Side-chain requirements for a nanobody against an Ignavibacteriota nucleotidyltransferase domain

A surface that mixes carboxylates with nonpolar side chains poses a chemical problem: a binder gains by covering the nonpolar groups, but pays for any charge it strips of water and leaves without a partner. The site considered here, on a nucleotidyltransferase domain-containing protein from Ignavibacteriota, is such a surface, with aspartates lying among leucine, methionine and aromatic residues. All structures and binding effects described below are predicted, and none has been measured.

The target sequence is: MAKKEIEKIKNEIELFADRKNVTIDKIVLFGSQILGTANKDSDIDLLLVSKDFANKTYSQRIKKLLGLNRQLVKLTNKPFDILYYSDEEWANTSTLMIQEAKLNGKVIFEN

The starting binder, a 113-residue nanobody, is: DVQLVESGGGLVQPGGSLRLSCAASESGYFLGWTAWYRQGPGEQRELVAVISRSGSTVYADSVKGRFTISRDNAKNMVYLLMSNLRPEDTAVYYCNRVEQEPWGQGTQVTVSS

Numbering is sequential along each chain and follows no antibody scheme. In the starting model, Trp33 of the binder's CDR1 lies against target Phe30, Asp45, Asp81 and Met97, with a hydrogen bond to Asp45 and a backbone hydrogen bond to Asp81. Framework Leu47 and the CDR2 residues Val50 and Val58 cover a helical patch of target Leu96, Met97 and Glu100, while CDR2 Arg53 meets target Asp43. In CDR3, Val98 rests on target Leu83, Glu99 on target Tyr58 and Tyr85, and Gln100 on that same Tyr58. Each mutant is made from and compared with the incumbent, the best design so far.

The first mutant, E99Y, is strongly disfavored by the calculation. Binder Glu99 hydrogen-bonds to target Tyr85, whereas the tyrosine mutant has no reliable bound position. The larger ring may not fit beside the target's own tyrosines.

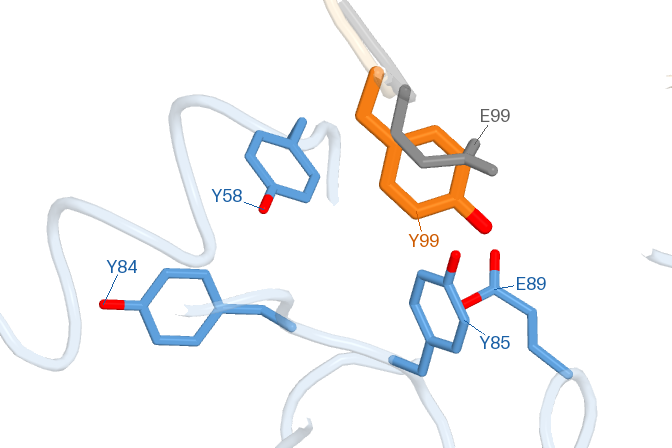
The E99Y change, with the old side chain in gray, the new one in orange, and target Tyr58, Tyr84, Tyr85 and Glu89 in blue. In every panel, a dashed line is a polar contact in that particular model; a bond that most other predictions lack is treated as absent in the text.

G32H+W33N+R53A+Q100Y is heavily disfavored and yields no dependable complex. It alters every CDR, removing both the indole that bonds to target Asp45 and the arginine beside target Asp43. Either loss could be costly, but their effects cannot be separated from those of the other changes.

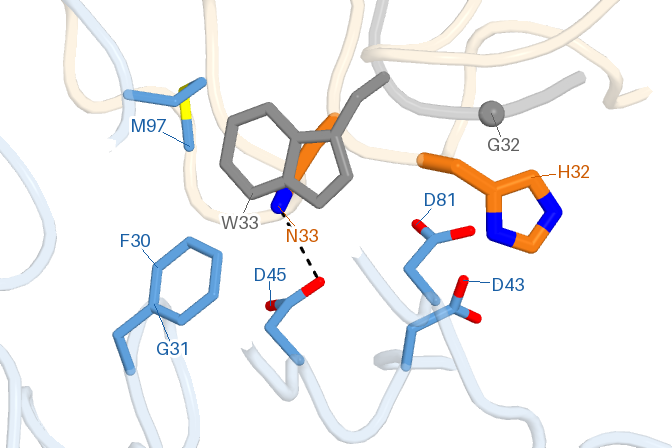
W33N and G32H near target Phe30, Asp45, Asp81 and Met97.

The calculation disfavors R53A+S56K+V58E+Q100T by a wide margin, and cannot place this binder with confidence. Among other changes, a carboxylate replaces the CDR2 valine that lies against target Leu96 and Glu100, so charge repulsion may contribute.

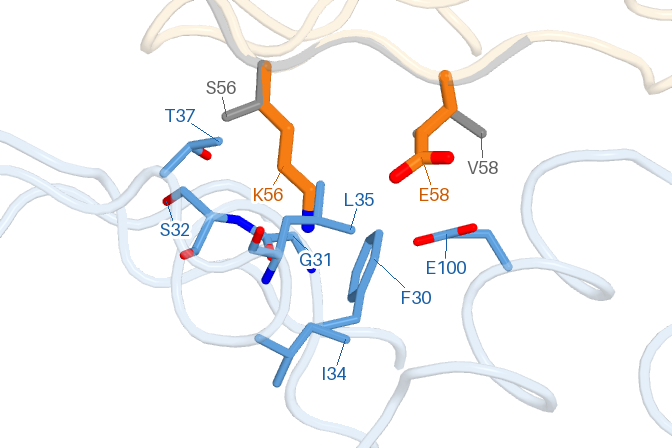
S56K and V58E, laid onto the incumbent's pose, near target Ser32, Leu35 and Glu100.

Q100M is favored by the calculation and becomes the incumbent. Glutamine and methionine at this CDR3 position both lie against target Tyr58, so the partner is unchanged. A flexible, nonpolar thioether plausibly suits the aromatic ring better than an amide, which is harder to remove from water.

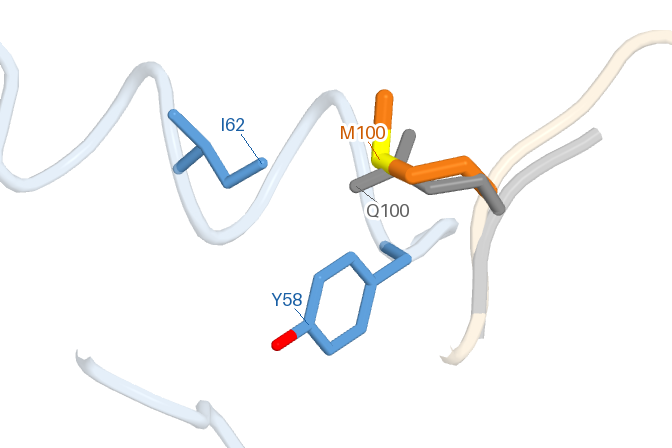
Q100M beside target Tyr58 and Ile62.

W33Y+S54R+V58Y+V98M is strongly disfavored, and no credible binding mode emerges. The mutant replaces binder Trp33 along with Ser54, which hydrogen-bonds to target Asp43, and enlarges the valines of CDR2 and CDR3 at positions 58 and 98. Lost bonds and crowding are both possible causes.

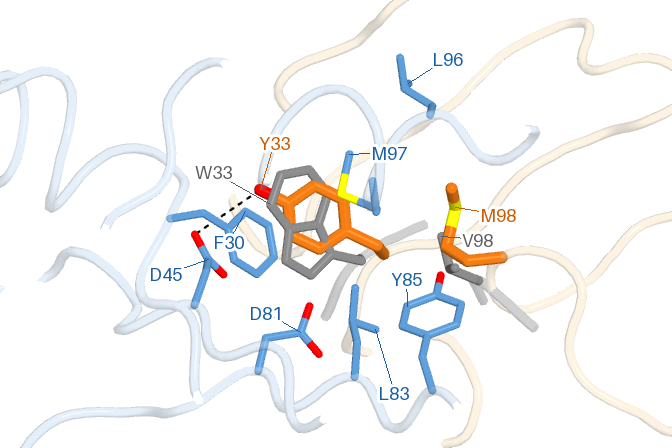
W33Y and V98M among target Phe30, Asp45, Asp81, Leu83 and Met97.

E99H is disfavored by the calculation. Histidine keeps the glutamate's contacts with target Tyr58 and Tyr85, including the hydrogen bond to the latter. The neighboring binder Met100, however, loses its packing against target Tyr58, which may contribute to the cost in this background.

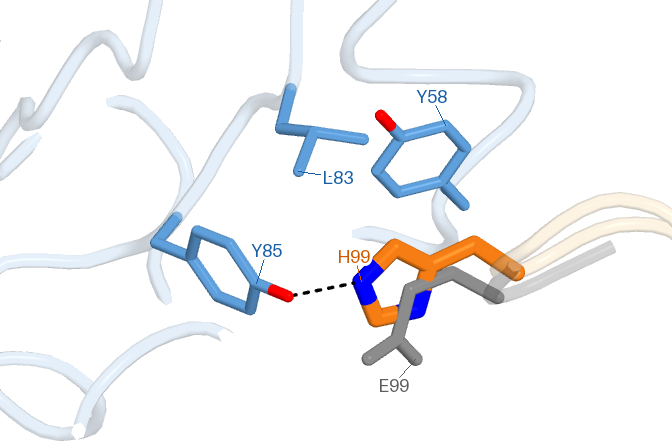
E99H with target Tyr58, Leu83 and Tyr85.

The mutant R53Y+V58Y+Y59K+M100Y is sharply disfavored. Binder position 53 retains target Asp43 but loses Pro79, and binder position 58 retains target Glu100 but loses Leu96. The other changed residues keep their partners. Although the new tyrosines are bulky, CDR2 gives up nonpolar contacts, a plausible source of the penalty.

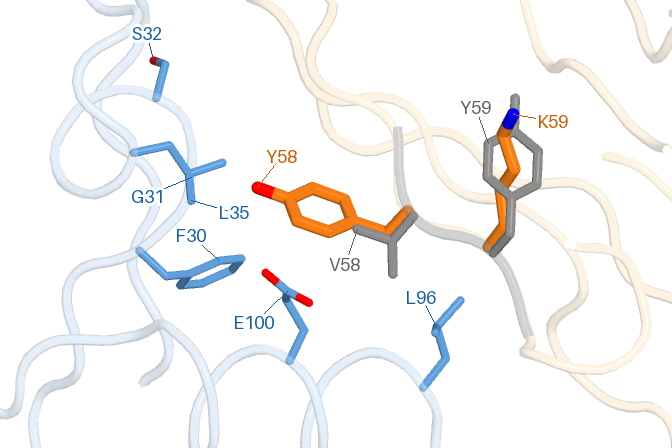
V58Y and Y59K near target Leu35, Leu96 and Glu100.

V50I+S52V+S56E+Y59W, confined to CDR2, is heavily disfavored and leaves the binding geometry unresolved. Of the residues replaced, only Val50 is firmly engaged, against target Leu96 and Met97. Added bulk, or another acid near an acidic site, could be responsible.

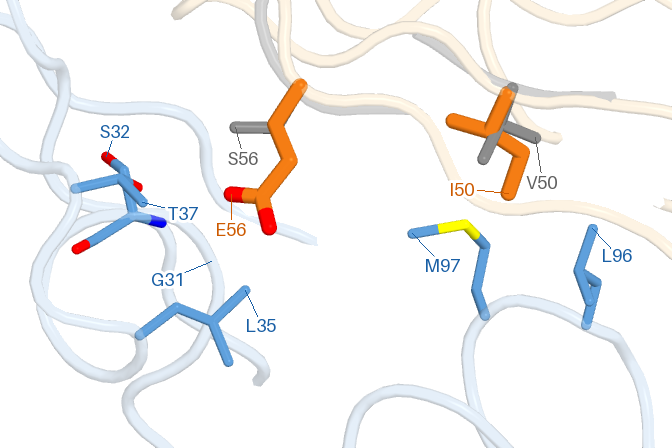
V50I and S56E, superimposed on the incumbent's pose, with target Ser32, Leu35, Leu96 and Met97.

The calculation strongly disfavors W33K+S54R+S56L+V98Y and finds no trustworthy arrangement of the chains. Lysine cannot reproduce the broad, flat surface of binder Trp33, and the serine that bonds to target Asp43 is also removed. No single change can be assigned the blame.

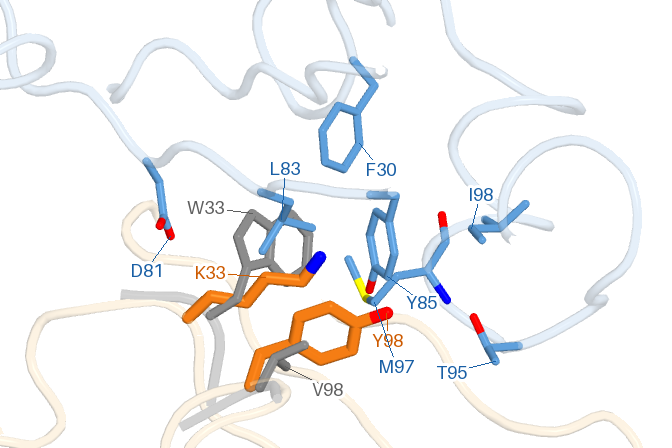
W33K and V98Y, laid onto the incumbent's pose, near target Phe30, Asp81, Leu83, Tyr85 and Met97.

S56N+Y59R+V98L+E99H is favored by the calculation, and all four changes join Met100 in the new incumbent. Binder Val98 only grazes the target in the preceding incumbent, whereas Leu98 packs against target Leu83 and Met97. His99 keeps the hydrogen bond to target Tyr85, and binder Asn56 and Arg59 remain marginal. The gain comes although binder Val50 loses target Leu96 and binder Met100 loses target Tyr58. Leucine's longer reach is an attractive explanation, but this mutant does not isolate it.

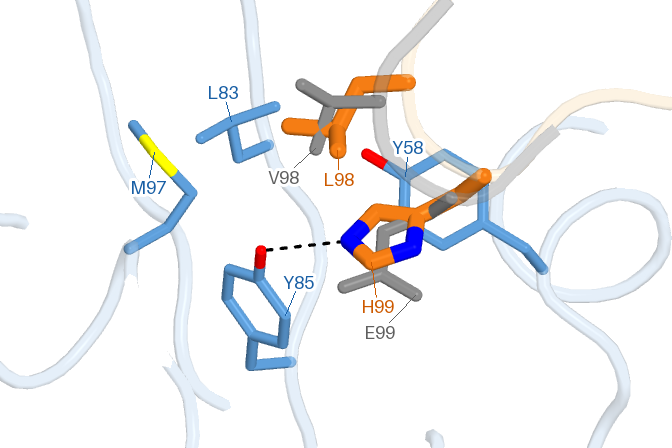
V98L and E99H against target Tyr58, Leu83, Tyr85 and Met97.

N56G is disfavored. Asn56 in CDR2 brushes target Gly31, Ser32 and Asp45, while glycine makes no persistent contact. These light contacts may have some value, or glycine may loosen the loop.

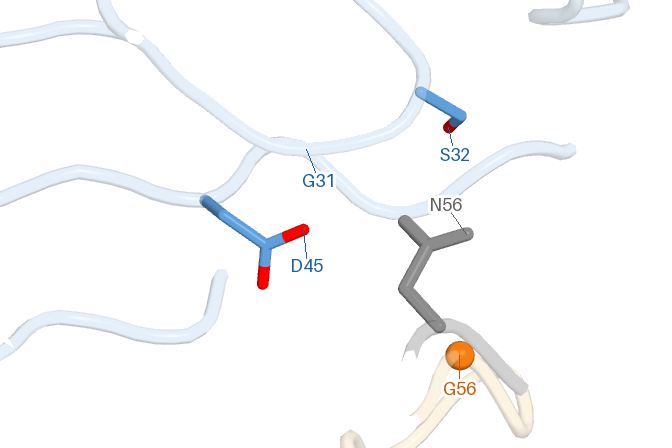
N56G near target Gly31, Ser32 and Asp45.

The calculation disfavors V58F. Phenylalanine keeps the valine's contacts with target Leu96 and Glu100 and adds Leu35, and binder Val50 and Asn56 also gain packing. Meanwhile binder Trp33 loses its backbone hydrogen bond to target Asp81, and binder Arg53 gains one. The ring may shift the nanobody enough to outweigh the added contact.

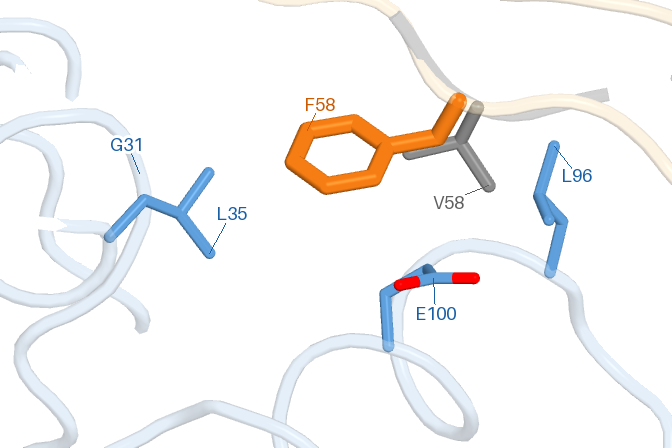
V58F among target Gly31, Leu35, Leu96 and Glu100.

L98N is strongly disfavored, and the mutant cannot be reliably positioned on the target. Asparagine is close to leucine in size but presents a polar amide to target Leu83 and Met97. This single change suggests that the CDR3 position needs nonpolar character as well as volume.

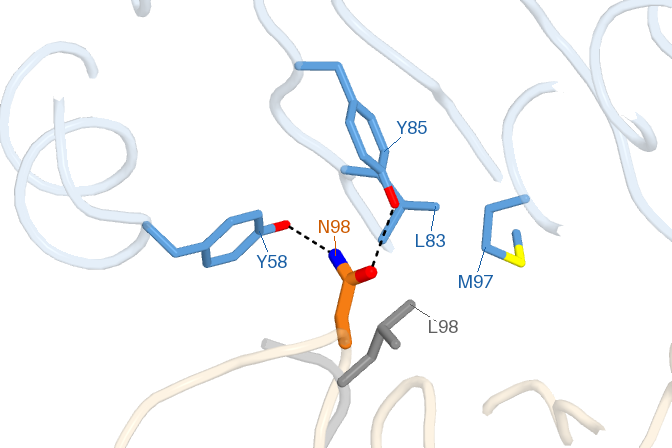
L98N with target Tyr58, Leu83, Tyr85 and Met97.

G32R is disfavored by the calculation. Arginine packs against target Asp81, which glycine scarcely reaches, and binder Asn56 gains packing against target Ser32. The contacts do not explain the result, though CDR1 may need glycine's backbone freedom.

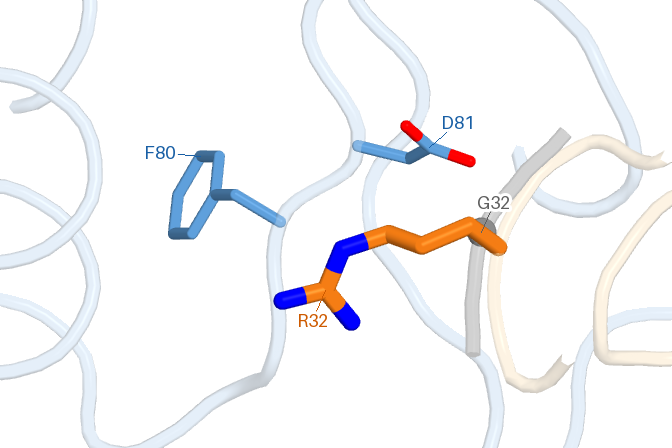
G32R beside target Phe80 and Asp81.

R59I is neither favored nor disfavored, so the incumbent keeps arginine. Both side chains only skim target Leu96, and a new contact between binder Val58 and target Met97 brings no evident benefit. Such indifference to charge fits a peripheral CDR2 position.

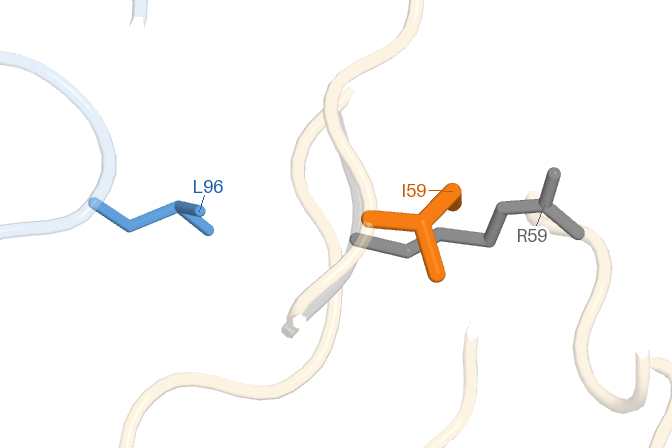
R59I beside target Leu96.

The mutant H99M is disfavored. Methionine still lies against target Tyr58 and Tyr85, and binder Met100 regains its contact with the former, but the hydrogen bond to target Tyr85 disappears. Packing alone apparently does not replace that polar interaction.

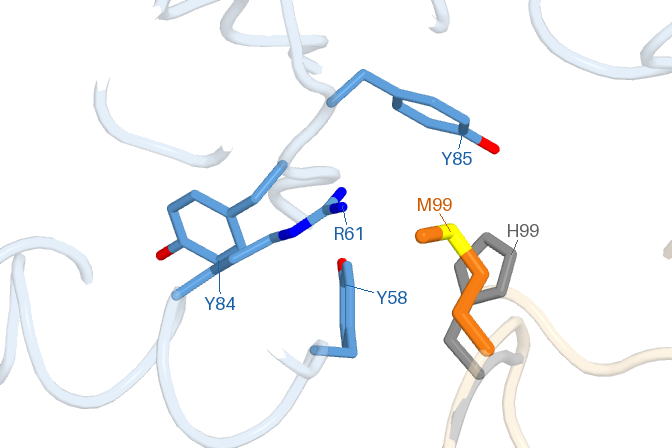
H99M among target Tyr58, Arg61, Tyr84 and Tyr85.

With N56Y the calculation shows no clear preference, and asparagine is retained. Tyrosine replaces glancing contacts with packing against target Gly31, Leu35 and Glu100 and a hydrogen bond to that glutamate. Binder Arg53 also gains a backbone hydrogen bond to target Asp81. The cost of dehydrating polar groups may offset these additions.

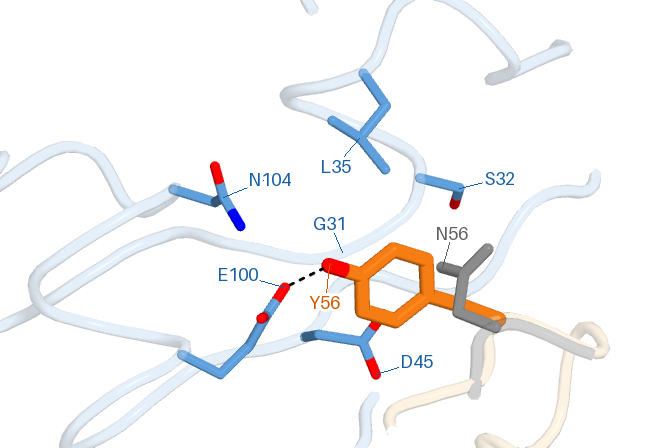
N56Y near target Gly31, Ser32, Leu35 and Glu100.

The reversion H99E is strongly disfavored by the calculation. Glutamate keeps the packing against target Tyr58 and Tyr85 and the bond to the latter, but binder Trp33 loses its backbone hydrogen bond to target Asp81. Glutamate is preferred to histidine before binder positions 56, 59 and 98 change, so the better residue here depends on its surroundings, perhaps through the seating of the whole nanobody.

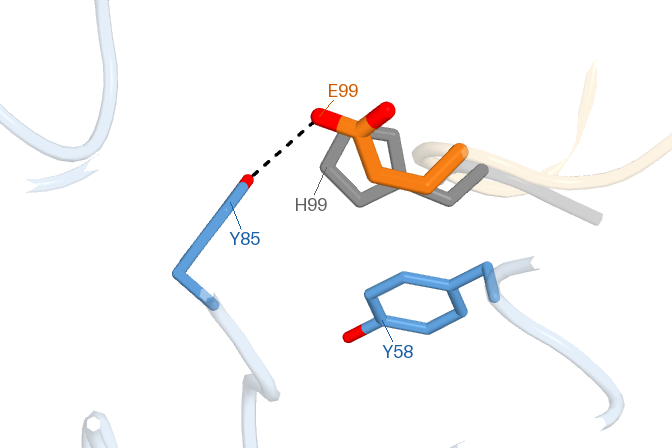
H99E with target Tyr58 and Tyr85.

S54H is disfavored. In this incumbent, Ser54 of CDR2 lightly touches target Ser32 and Asp43. Histidine packs against that aspartate, but the adjacent binder Arg53 loses target Pro79, suggesting that the larger residue displaces its neighbor.

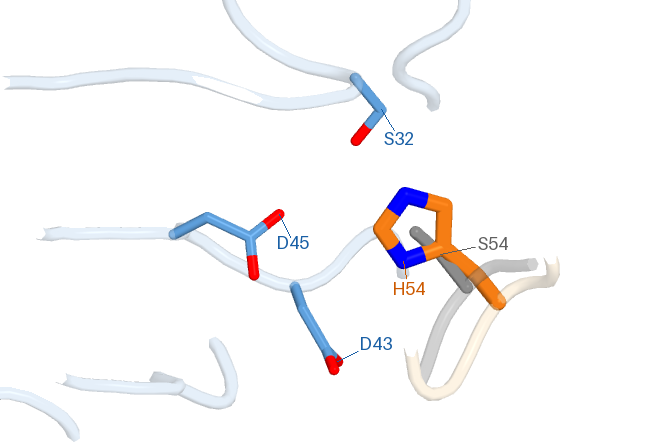
S54H near target Ser32, Asp43 and Asp45.

The best design overall is therefore S56N+Y59R+V98L+E99H+Q100M. The calculation strongly favors it over the starting nanobody, although its interface is predicted with only moderate confidence.

Its sequence is: DVQLVESGGGLVQPGGSLRLSCAASESGYFLGWTAWYRQGPGEQRELVAVISRSGNTVRADSVKGRFTISRDNAKNMVYLLMSNLRPEDTAVYYCNRLHMEPWGQGTQVTVSS

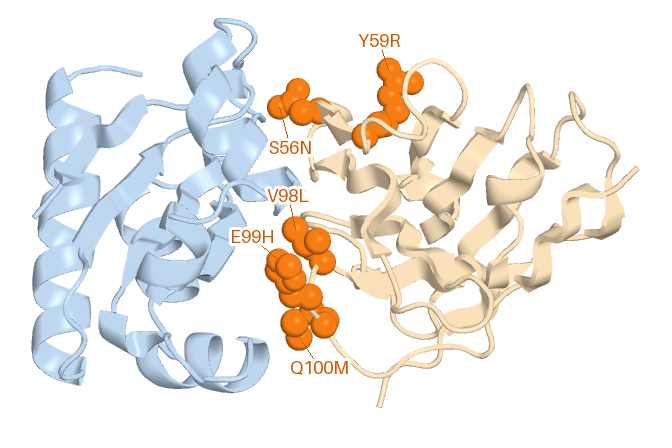
The final complex, with the target in pale blue, the binder in pale orange and the side chains that differ from the start as orange spheres.

For this target, the predictions favor closely fitted nonpolar packing supported by specific hydrogen bonds. Binder Trp33 spans target Phe30, Leu83 and Met97 while bonding to Asp45 and Asp81. Every mutant lacking it fares poorly, although each carries other changes too. Binder Leu47, Val50 and Val58 cover the helix around target Leu96 and Met97 with aliphatic groups, and binder Arg53 lies across target Asp43 and Pro79. In CDR3, the preference is for nonpolar leucine at 98, against target Leu83 and Met97, and, in the final background, histidine at 99 to bond with target Tyr85. Methionine is favored over glutamine at binder position 100, though its packing does not persist in the final model.

The predictions argue against a polar amide at binder position 98, aromatic rings at 58, glycine at 56, and the larger residues tried at 32 and 54. Tyrosine at 56 and isoleucine at 59 are tolerated without gain. Extra contact does not by itself improve predicted binding, particularly when it disturbs the interactions of binder Trp33 or Arg53.